Stepwise substitution of a nanobody against a TRASH domain-containing protein

The target was a TRASH domain-containing protein from Actinomycetes, possibly a single domain of it: MLLIEIAHPEDTLDDNDHQVLSNSIVDLFLAPDGHAEETDQRARTTTHIAFRELRNWRTGHGTPPKDAAPPMILTVTVPEAWRAEAGRTFIGLLRTAVQRLDTARDWKRERGTLWVRVDGVPDGDIGLDGRPATSEDVLDFLTEDFRAAQASGTTTPAPEGKLIDPVCGMTVADRGNAVTIVHNGVRLGFCAHGCRNSYAQRHGIPVPGDDPRSATTPRSSRSSTNTPS

The starting binder was a nanobody (VHH): QVQLVESGGGVVQPGRSLRLSCAASGFDSKISDDGWYRQAPGKQRELVASIITGGDDTNYADSVKGRFTISRDNSKNTMYLQMNSLKPEDTAVYYCARREIHIPFFQEGEEYWGQGTQVTVSS

Predicted starting complex, target first:
């Protein structure tokens, strides 16, 4: 689930501007990233971009100039687990998408006219096809077709020195700090804790209680505990 | 093979400049949270500067703001730290680090570290 809502004053962006902006967002958020094609296609179906053209837009300085980059308020709605891990990334990607639009229009955007808010939806408050869902349920939905192909034995062997995440299909480095589980004597690698946790839950494997997000704040206190060689 | 390789460290006089490079190879994600960290003798490792791939989203420690600039060349898969107006208190081993962010799930992967490069600022 990735919902992006773009509010701007009415009559300040045309249909081509909307297309440029939405195409840029799709390119930035949904570029192929080593996941299985089936997973990438599912992600496209759960991504929604919509525009809110608002009448009578005012700022603290009154009516915005008509011949300049319009003020914009963008909201990204995702599962809370995604917000907690990558919220800053969403802000950066949306800024880049708006910069592409501004460049295409030859606009120099005034400071304070672009705002981005990232909303995380708690587990159990996500409605997936009318059912309460967790972030793990969303992950299971995104990866369902890839996991079905794995079960049928139609898989590609991992490149040398890499593992294939059995949940999402991403190739991951096989190094000492890889996220791994041993299951039925087989060492499995995962792209992130979310995929590992989904696999463990599905197979009844105990998972460590540690949550890197709850142990440290981003960037200023990166943990050194996960850098073996 | 996944690898981060720092270069550009050395010994310099106060007030001079250095540019550190971090070459990355073998990574699969197009989006990452990359950074420079430093550790002086007897001190904890601290964040110096960070950058998220795909935007101008940079962050700096207060002690280096206005003197250091982080940048990235995506065509070379290399991150840089331009360090101007160096001070003796900037003396440390500098590490680059990368944490991949996996789209479409927007989950952070494992954090990878380089081996470090020594920067010494002495009069």
């Amino acid at each position: 689930m990735l919902l992006i809502e773009i509010a701007h004053p009415e009559d300040t962006l045309d249909d081509n501007d909307h297309q440029v902006l939405s195409n840029s967002i799709v390119d930035l958020f949904l570029a192929p990233d080593g996941h299985a094609e089936e997973t990438d296609q599912r992600a496209r179906t759960t991504t929604h971009i919509a525009f809110r053209e608002l009448r009578n837009w005012r700022t603290g300085h009154g009516t915005p100039p008509k011949d300049a980059a319009p003020p914009m308020i963008l909201t990204v709605t995702v599962p809370e687990a995604w917000r907690a891990e990558a919220g800053r990334t969403f802000i950066g990607l949306l800024r880049t998408a708006v910069q592409r639009l501004d460049t295409a229009r030859d606009w120099k955007r005034e400071r304070g006219t672009l705002w981005v808010r990232v909303d995380g939806v708690p587990d159990g408050d996500i409605g997936l096809d009318g059912r309460p869902a967790t972030s793990e349920d969303v992950l299971d939905f995104l990866t369902e077709d890839f996991r079905a192909a794995q079960a049928s034995g139609t898989t590609t062997p991992a490149p040398e020195g890499k593992l294939i995440d059995p949940v999402c299909g991403m190739t991951v480095a096989d190094r000492g700090n890889a996220v791994t589980i041993v299951h039925n004597g087989v060492r499995l690698g995962f792209c992130a804790h979310g995929c590992r946790n989904s696999y463990a839950q599905r197979h009844g494997i105990p998972v460590p209680g540690d949550d890197p997000r709850s142990a440290t704040t981003p960037r200023s206190s990166r943990s050194s505990t996960n850098t073996p060689s | 093979q996944v690898q981060l390789v720092e270069s550009g460290g050395g010994v310099v006089q106060p007030g001079r400049s250095l540019r550190l490079s971090c070459a990355a190879s073998g990574f699969d994600s197009k989006i990452s949270d990359d950074g420079w960290y430093r550790q002086a003798p007897g001190k904890q490792r601290e964040l110096v500067a960070s950058i998220i791939t795909g935007g101008d989203d940079t962050n700096y420690a207060d002690s280096v703001k206005g003197r250091f600039t982080i940048s990235r060349d995506n065509s070379k898969n290399t991150m840089y730290l331009q360090m101007n107006s160096l001070k003796p208190e900037d003396t440390a081993v500098y590490y680059c680090a990368r944490r991949e962010i996996h789209i479409p799930f927007f989950q952070e992967g494992e954090e990878y570290w380089g081996q470090g490069t020594q920067v010494t600022v002495s009069s």

On the target, the site included helical hydrophobic residues (Leu28, Phe29, Trp82, Phe90, Leu93), charged and polar residues (Asp33, His35, Glu85, Arg88, Thr89), and the stretch from Cys191 to Cys195. Numbering is sequential along each chain and follows no antibody scheme. All structures and outcomes described here were predicted by a model, not measured experimentally. Each step was made on, and compared with, the best design so far, called the parent sequence.

1. The substitution p.Ile103Val shortened a CDR3 side chain whose contacts were unknown, since the starting binder could not be placed reliably on the target. The modelled interaction was essentially unchanged, and Ile103 stayed. Removing a methyl group left the placement unresolved.

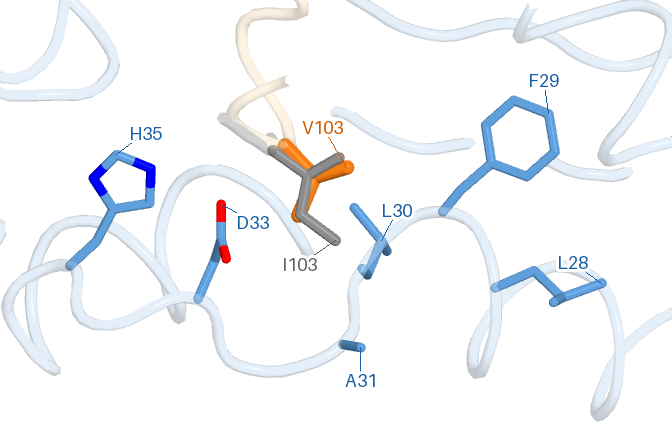
Binder p.Ile103Val near target Leu28, Phe29 and Leu30, with the old side chain gray, the new one orange and target residues blue. Only one of the repeated predictions is pictured each time, with dashes for its possible hydrogen bonds; the text counts only contacts that most of the models share.

2. In CDR1, p.Asp33Gln exchanged an acid with no assignable partner for a longer, neutral amide. The step was computed to be about neutral and was not retained. Gln33 formed a hydrogen bond to target Thr89, which brought no evident net gain.

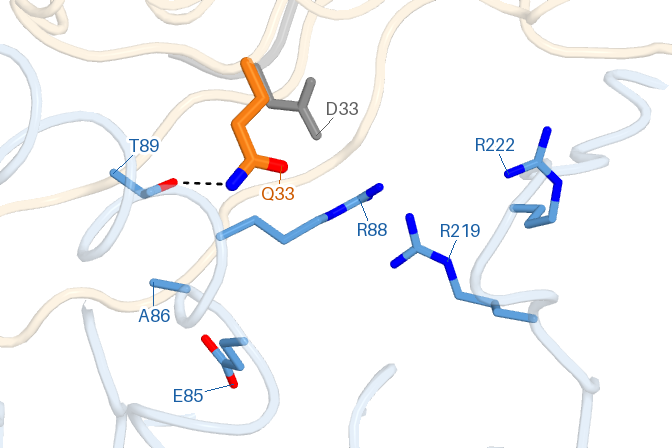
Binder p.Asp33Gln with target Glu85, Arg88 and Thr89.

3. The pair p.Gly35His + p.Gly109Glu added side chains in CDR1 and CDR3, where neither glycine had defined contacts. The modelled interaction got weaker, and both glycines were kept. The variant also lacked a reliable placement, so contacts could not explain the loss.

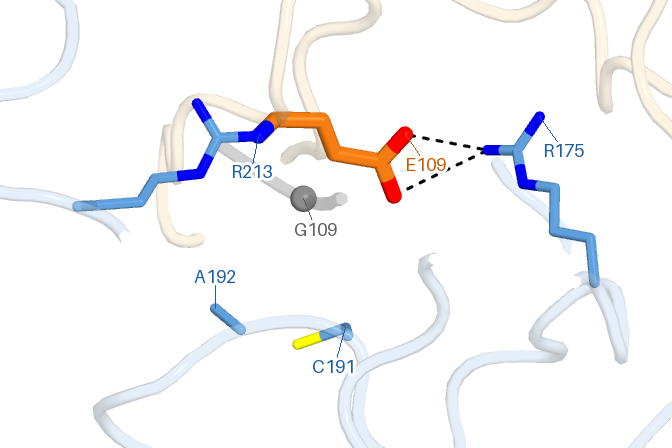
Binder p.Gly109Glu with target Arg175, Cys191 and Ala192.

4. With p.Asp33Val + p.Glu110Pro, CDR1 and CDR3 each gave up an acid whose partners were undetermined. This was computed to be unfavorable and was discarded. No dependable binding geometry emerged. Proline may have constrained CDR3, but its effect could not be separated from that of valine.

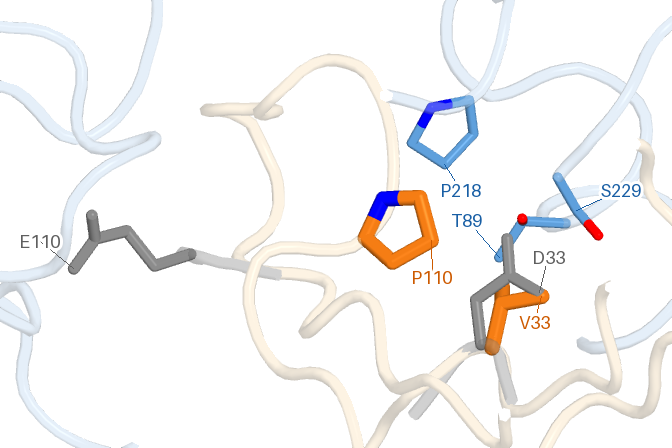
Binder p.Asp33Val + p.Glu110Pro, with the old binder laid onto the new pose, beside target Thr89, Pro218 and Ser229.

5. The substitution p.Ser50Ala removed a CDR2 hydroxyl with no established partner. It made little computed difference, and the parent sequence stood. The binder's position remained too uncertain to assign contacts to Ala50.

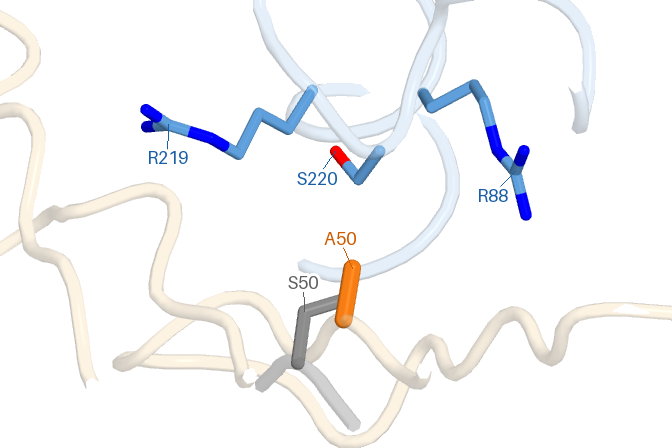
Binder p.Ser50Ala with target Arg88, Arg219 and Ser220.

6. Late in CDR3, p.Glu111Ile replaced an acid, again without known contacts, by a branched hydrophobic residue. The modelled interaction got stronger, and this variant became the parent sequence. Ile111 made a backbone hydrogen bond to target Asn177. Because that bond did not involve the side chain, the benefit may have come from removing a charge or favoring a suitable backbone conformation.

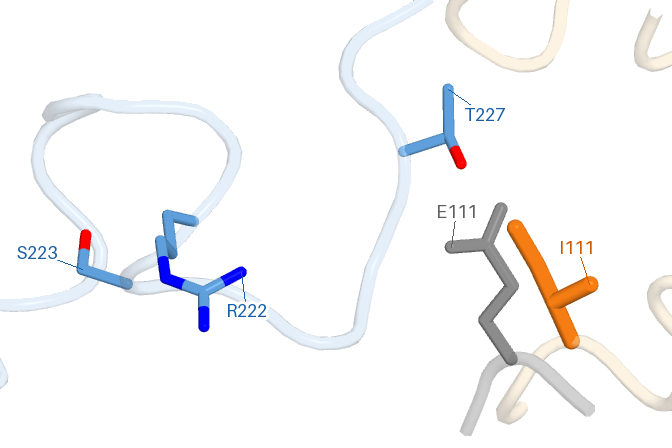
Binder p.Glu111Ile with target Arg222, Ser223 and Thr227.

7. The pair p.Pro104Ala + p.Phe106Gly removed two rings from CDR3. Pro104 had rested against target His35 and Ala43, and Phe106 against target Phe29, Trp82 and Phe90. The step was computed to be favorable, and both substitutions were carried forward. The new residues only grazed the target, but the binder shifted: its His102 gained a hydrogen bond to target Asp33 and contact with His35, while its Ile103 reached target Phe29. Hydrogen bonds from binder Lys30, Ser50 and Asp56 were lost. A slimmer, more flexible loop probably let neighboring residues settle better, although neither substitution was tested alone.

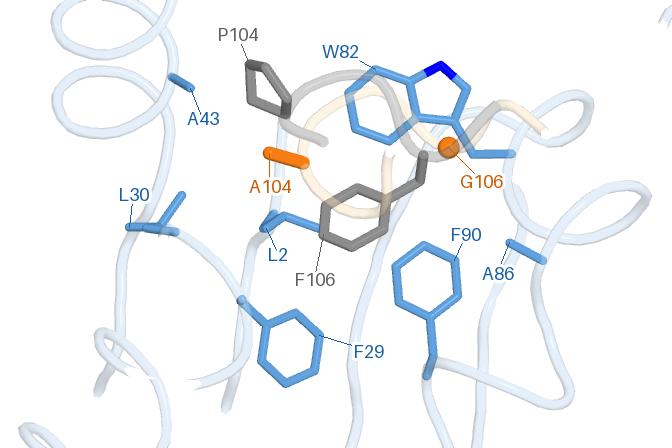
Binder p.Pro104Ala + p.Phe106Gly with target Phe29, Ala43, Trp82 and Phe90.

8. This step combined p.Gly54Arg + p.Ile103Trp + p.Glu108Asp. The backbone of Gly54, in CDR2, had bonded to target Thr96, and Ile103 had lain against target Phe29, Thr89, Phe90 and Leu93. Glu108, in CDR3, had touched the like-charged target Glu85 and made a backbone hydrogen bond to it. The modelled interaction got weaker, so none was kept. In a shifted pose, Arg54 bonded to the backbone of target Leu28, Trp103 met a patch including target Phe29, Trp82 and Phe90, and Asp108 had no stable partner. Binder His102 and Phe105 lost their hydrogen bonds to target Asp33 and Trp82, respectively. The bulky indole may have displaced the loop, though the other substitutions could have contributed.

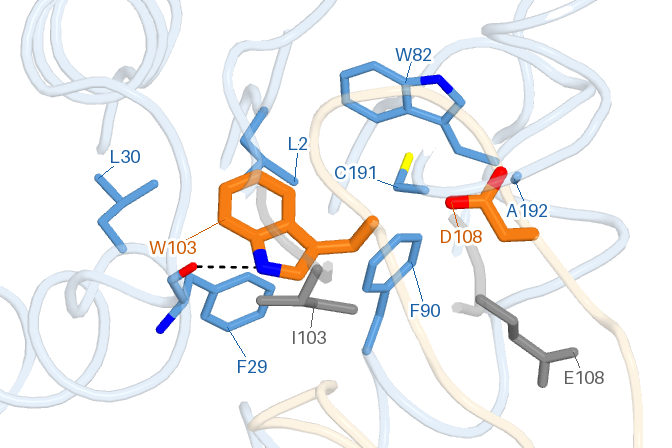
Binder p.Ile103Trp + p.Glu108Asp with target Phe29, Trp82, Phe90 and Cys191.

9. The substitution p.Ile103Leu moved the branch point of the side chain lying on target Phe29, Thr89, Phe90 and Leu93. It was computed to be strongly unfavorable, and isoleucine was retained. The binder could no longer be placed reliably. Since the two residues are isomers, shape probably mattered beyond hydrophobicity. Valine, β-branched like isoleucine, had been tolerated in step 1, albeit in a binder without a defined pose.

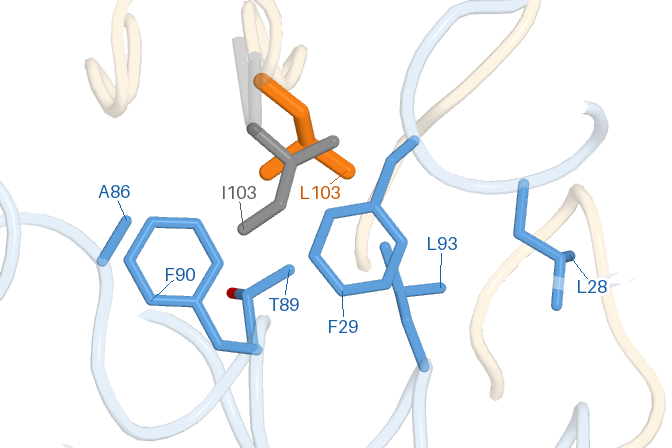
Binder p.Ile103Leu with target Phe29, Thr89, Phe90 and Leu93.

10. All three CDRs changed in p.Asp28Thr + p.Ile52Glu + p.Gln107Leu. Asp28 had brushed target Thr171 and the loop around Asp33, Ile52 had contacted target Arg88, and Gln107 target Ala192. The modelled interaction got weaker, leaving the parent sequence in place. Glu52 formed a salt bridge with target Arg88, and the backbone of binder Gly55 bonded to target Arg95, but Thr28 and Leu107 made only glancing contact. Looser packing at position 107 may have outweighed the gains.

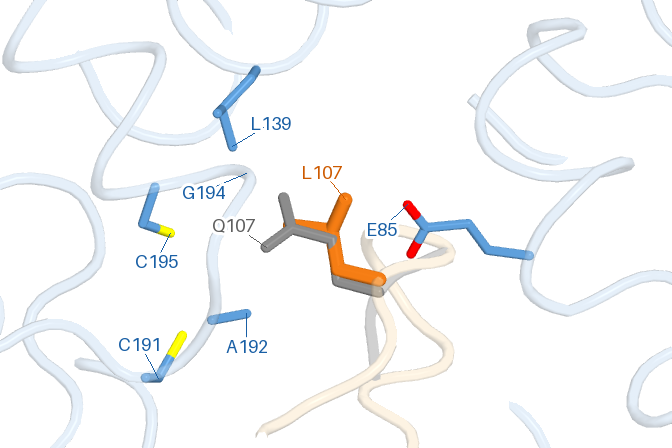
Binder p.Gln107Leu with target Glu85, Ala192 and Cys195.

11. In p.Ile31Leu + p.Gly109Pro, the CDR1 isoleucine had leaned on target Leu93, and the CDR3 glycine had scarcely reached target Cys191. The pair was computed to be highly unfavorable and was dropped. No trustworthy pose remained. Both replacements of Gly109, here and in step 3, accompanied losses, suggesting a need for flexibility, but neither was isolated.

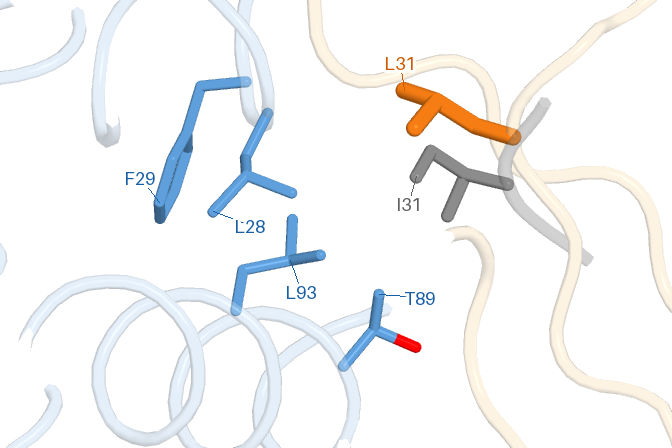
Binder p.Ile31Leu with target Leu28, Phe29 and Leu93.

12. The substitution p.Glu108Phe put an aromatic ring in place of the acid that lay against target Glu85 and bonded to it through the backbone. The modelled interaction got stronger, and Phe108 entered the parent sequence. The ring packed against target Trp82, Glu85 and Ala86. As the pose shifted, binder Arg99 gained a salt bridge with Glu85, and binder Gln107 reached target Leu139. Binder Phe105 traded its bond to target Trp82 and contact with Leu142 for contact with Asp40. Relief of charge repulsion and added packing probably both helped; aspartate, in step 8, had offered neither a neutral side chain nor a ring.

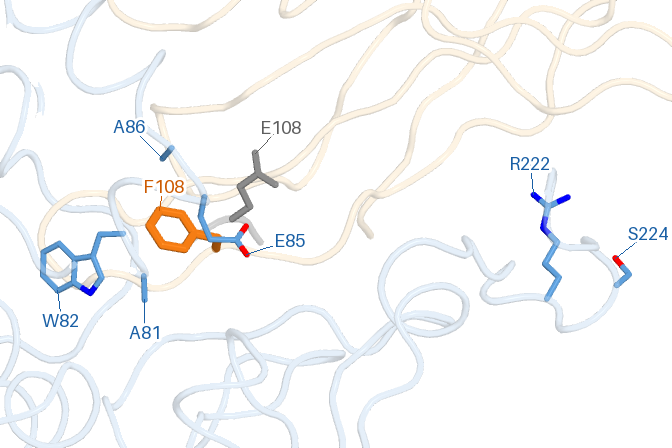
Binder p.Glu108Phe with target Trp82, Glu85 and Ala86.

13. The set p.His102Tyr + p.Gln107Phe + p.Glu110Asn altered polar CDR3 residues. His102 had hydrogen-bonded to target Asp33, Gln107 to the backbone of target Cys195, and Glu110 to target His193, each also packing nearby. The modelled interaction got much weaker, and the set was rejected. Tyr102 still lay against target Asp33, His35 and Met170, but Phe107 kept only target Leu139, and Asn110 merely skimmed the surface. The pose moved, taking binder Phe108 off target Trp82. Loss of the original hydrogen bonds was a likely cause, despite new ones from binder Ser50 and Phe105.

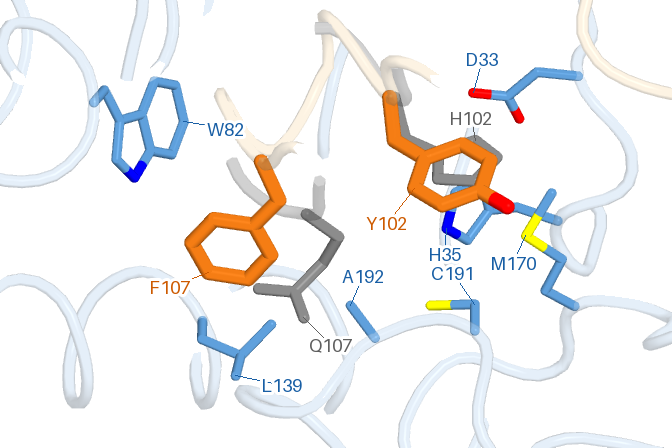
Binder p.His102Tyr + p.Gln107Phe with target Asp33, His35, Leu139 and Met170.

14. Next came p.Ile31Tyr + p.Ile52Glu + p.Phe105Ile. Ile31 had by now only lightly touched target Leu28, Thr89 and Leu93. Ile52 had contacted target Arg88 and Thr89, and Phe105 target His35, Thr39, Asp40 and Ala43. The combination was computed to be favorable and became the parent sequence. Tyr31 packed against target Leu28 and Leu93 and bonded to the Leu28 backbone, Glu52 hydrogen-bonded to target Thr89, and Ile105 settled on target His35, Leu142 and Cys168. Binder Lys30, Gly55 and Arg99 gained hydrogen bonds, while Ile103 left target Leu93. The gain plausibly reflected a closer fit across the loops. No single substitution could be credited, and Glu52 had also appeared in the unfavorable step 10.

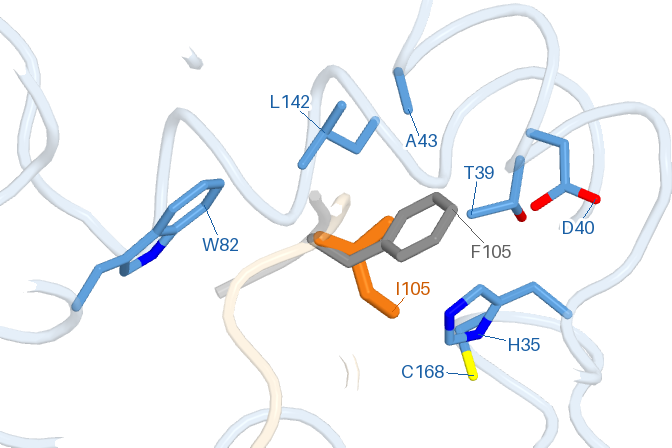
Binder p.Phe105Ile with target His35, Asp40, Leu142 and Cys168.

15. The substitution p.Ile105Glu introduced a charge where isoleucine had touched target His35, Leu142 and Cys168. The modelled interaction got weaker, and Ile105 stayed. Glu105 kept only the His35 packing and sat near target Asp33 and Asp40, while binder Lys30 and Gln107 lost hydrogen bonds. Repulsion between acids and reduced hydrophobic contact were the likely reasons.

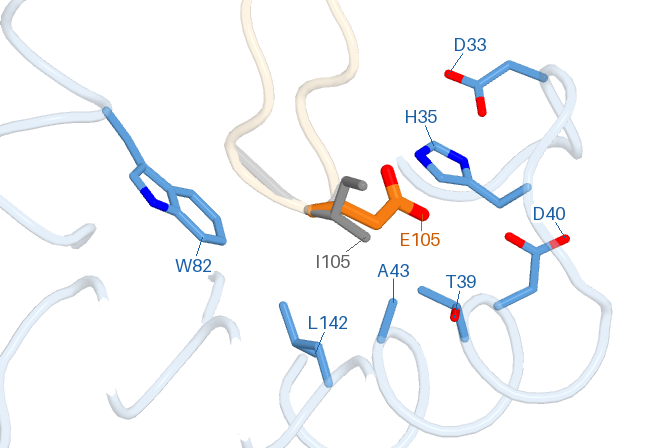
Binder p.Ile105Glu with target Asp33, His35, Asp40 and Leu142.

16. In CDR1, p.Lys30Arg replaced a lysine that touched target Ala31 and made a backbone hydrogen bond to target Asp33. The step was computed to be roughly neutral, so lysine remained. Arg30 preserved both contacts and added a salt bridge to target Asp27 and a hydrogen bond to its backbone. It also approached target Arg100, whose like charge may have cancelled the benefit.

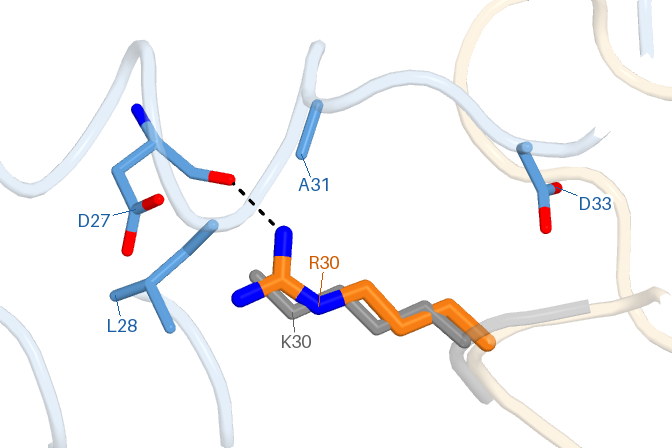
Binder p.Lys30Arg with target Asp27, Ala31 and Asp33.

The best design was that of step 14, carrying p.Ile31Tyr + p.Ile52Glu + p.Pro104Ala + p.Phe105Ile + p.Phe106Gly + p.Glu108Phe + p.Glu111Ile. Its interface was confidently predicted, and its modelled interaction was far stronger than that of the starting binder.

Its sequence was: QVQLVESGGGVVQPGRSLRLSCAASGFDSKYSDDGWYRQAPGKQRELVASIETGGDDTNYADSVKGRFTISRDNSKNTMYLQMNSLKPEDTAVYYCARREIHIAIGQFGEIYWGQGTQVTVSS

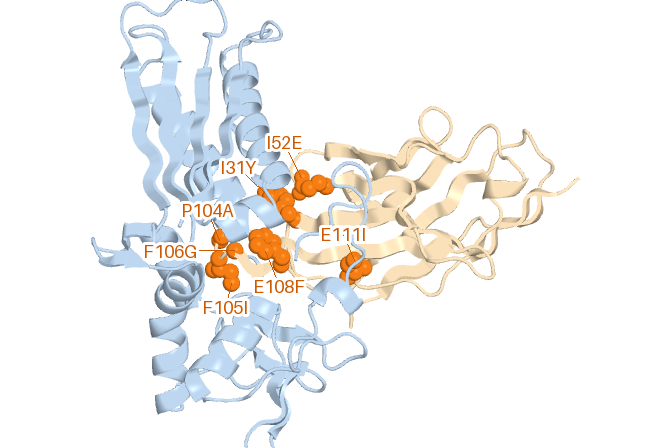
The whole final complex, with the target pale blue, the binder pale orange and side chains that differ from the start as orange spheres.

The predictions favored an interface carried mainly by CDR3, with hydrophobic side chains of particular shapes: Ile103 on target Phe29 and Phe90, Ile105 on target Leu142 and Cys168, and Phe108 on target Trp82. Small residues at binder positions 104 and 106 were favored as a pair, as was isoleucine over glutamate at 111. Polar residues surrounded this core, with binder Arg99, His102, Gln107 and Glu110 bonding to target Glu85, Asp33, Cys195 and His193, respectively. Outside CDR3, binder Tyr31 engaged target Leu28, Glu52 target Thr89, and Asp57 target Arg88.

The predictions disfavored leucine at binder position 103 and acids at 105 or 108, which faced acidic target residues. Less certainly, because the substitutions came in groups, they also argued against tryptophan at 103, replacing Gly109, and giving up the hydrogen bonds at 102, 107 and 110.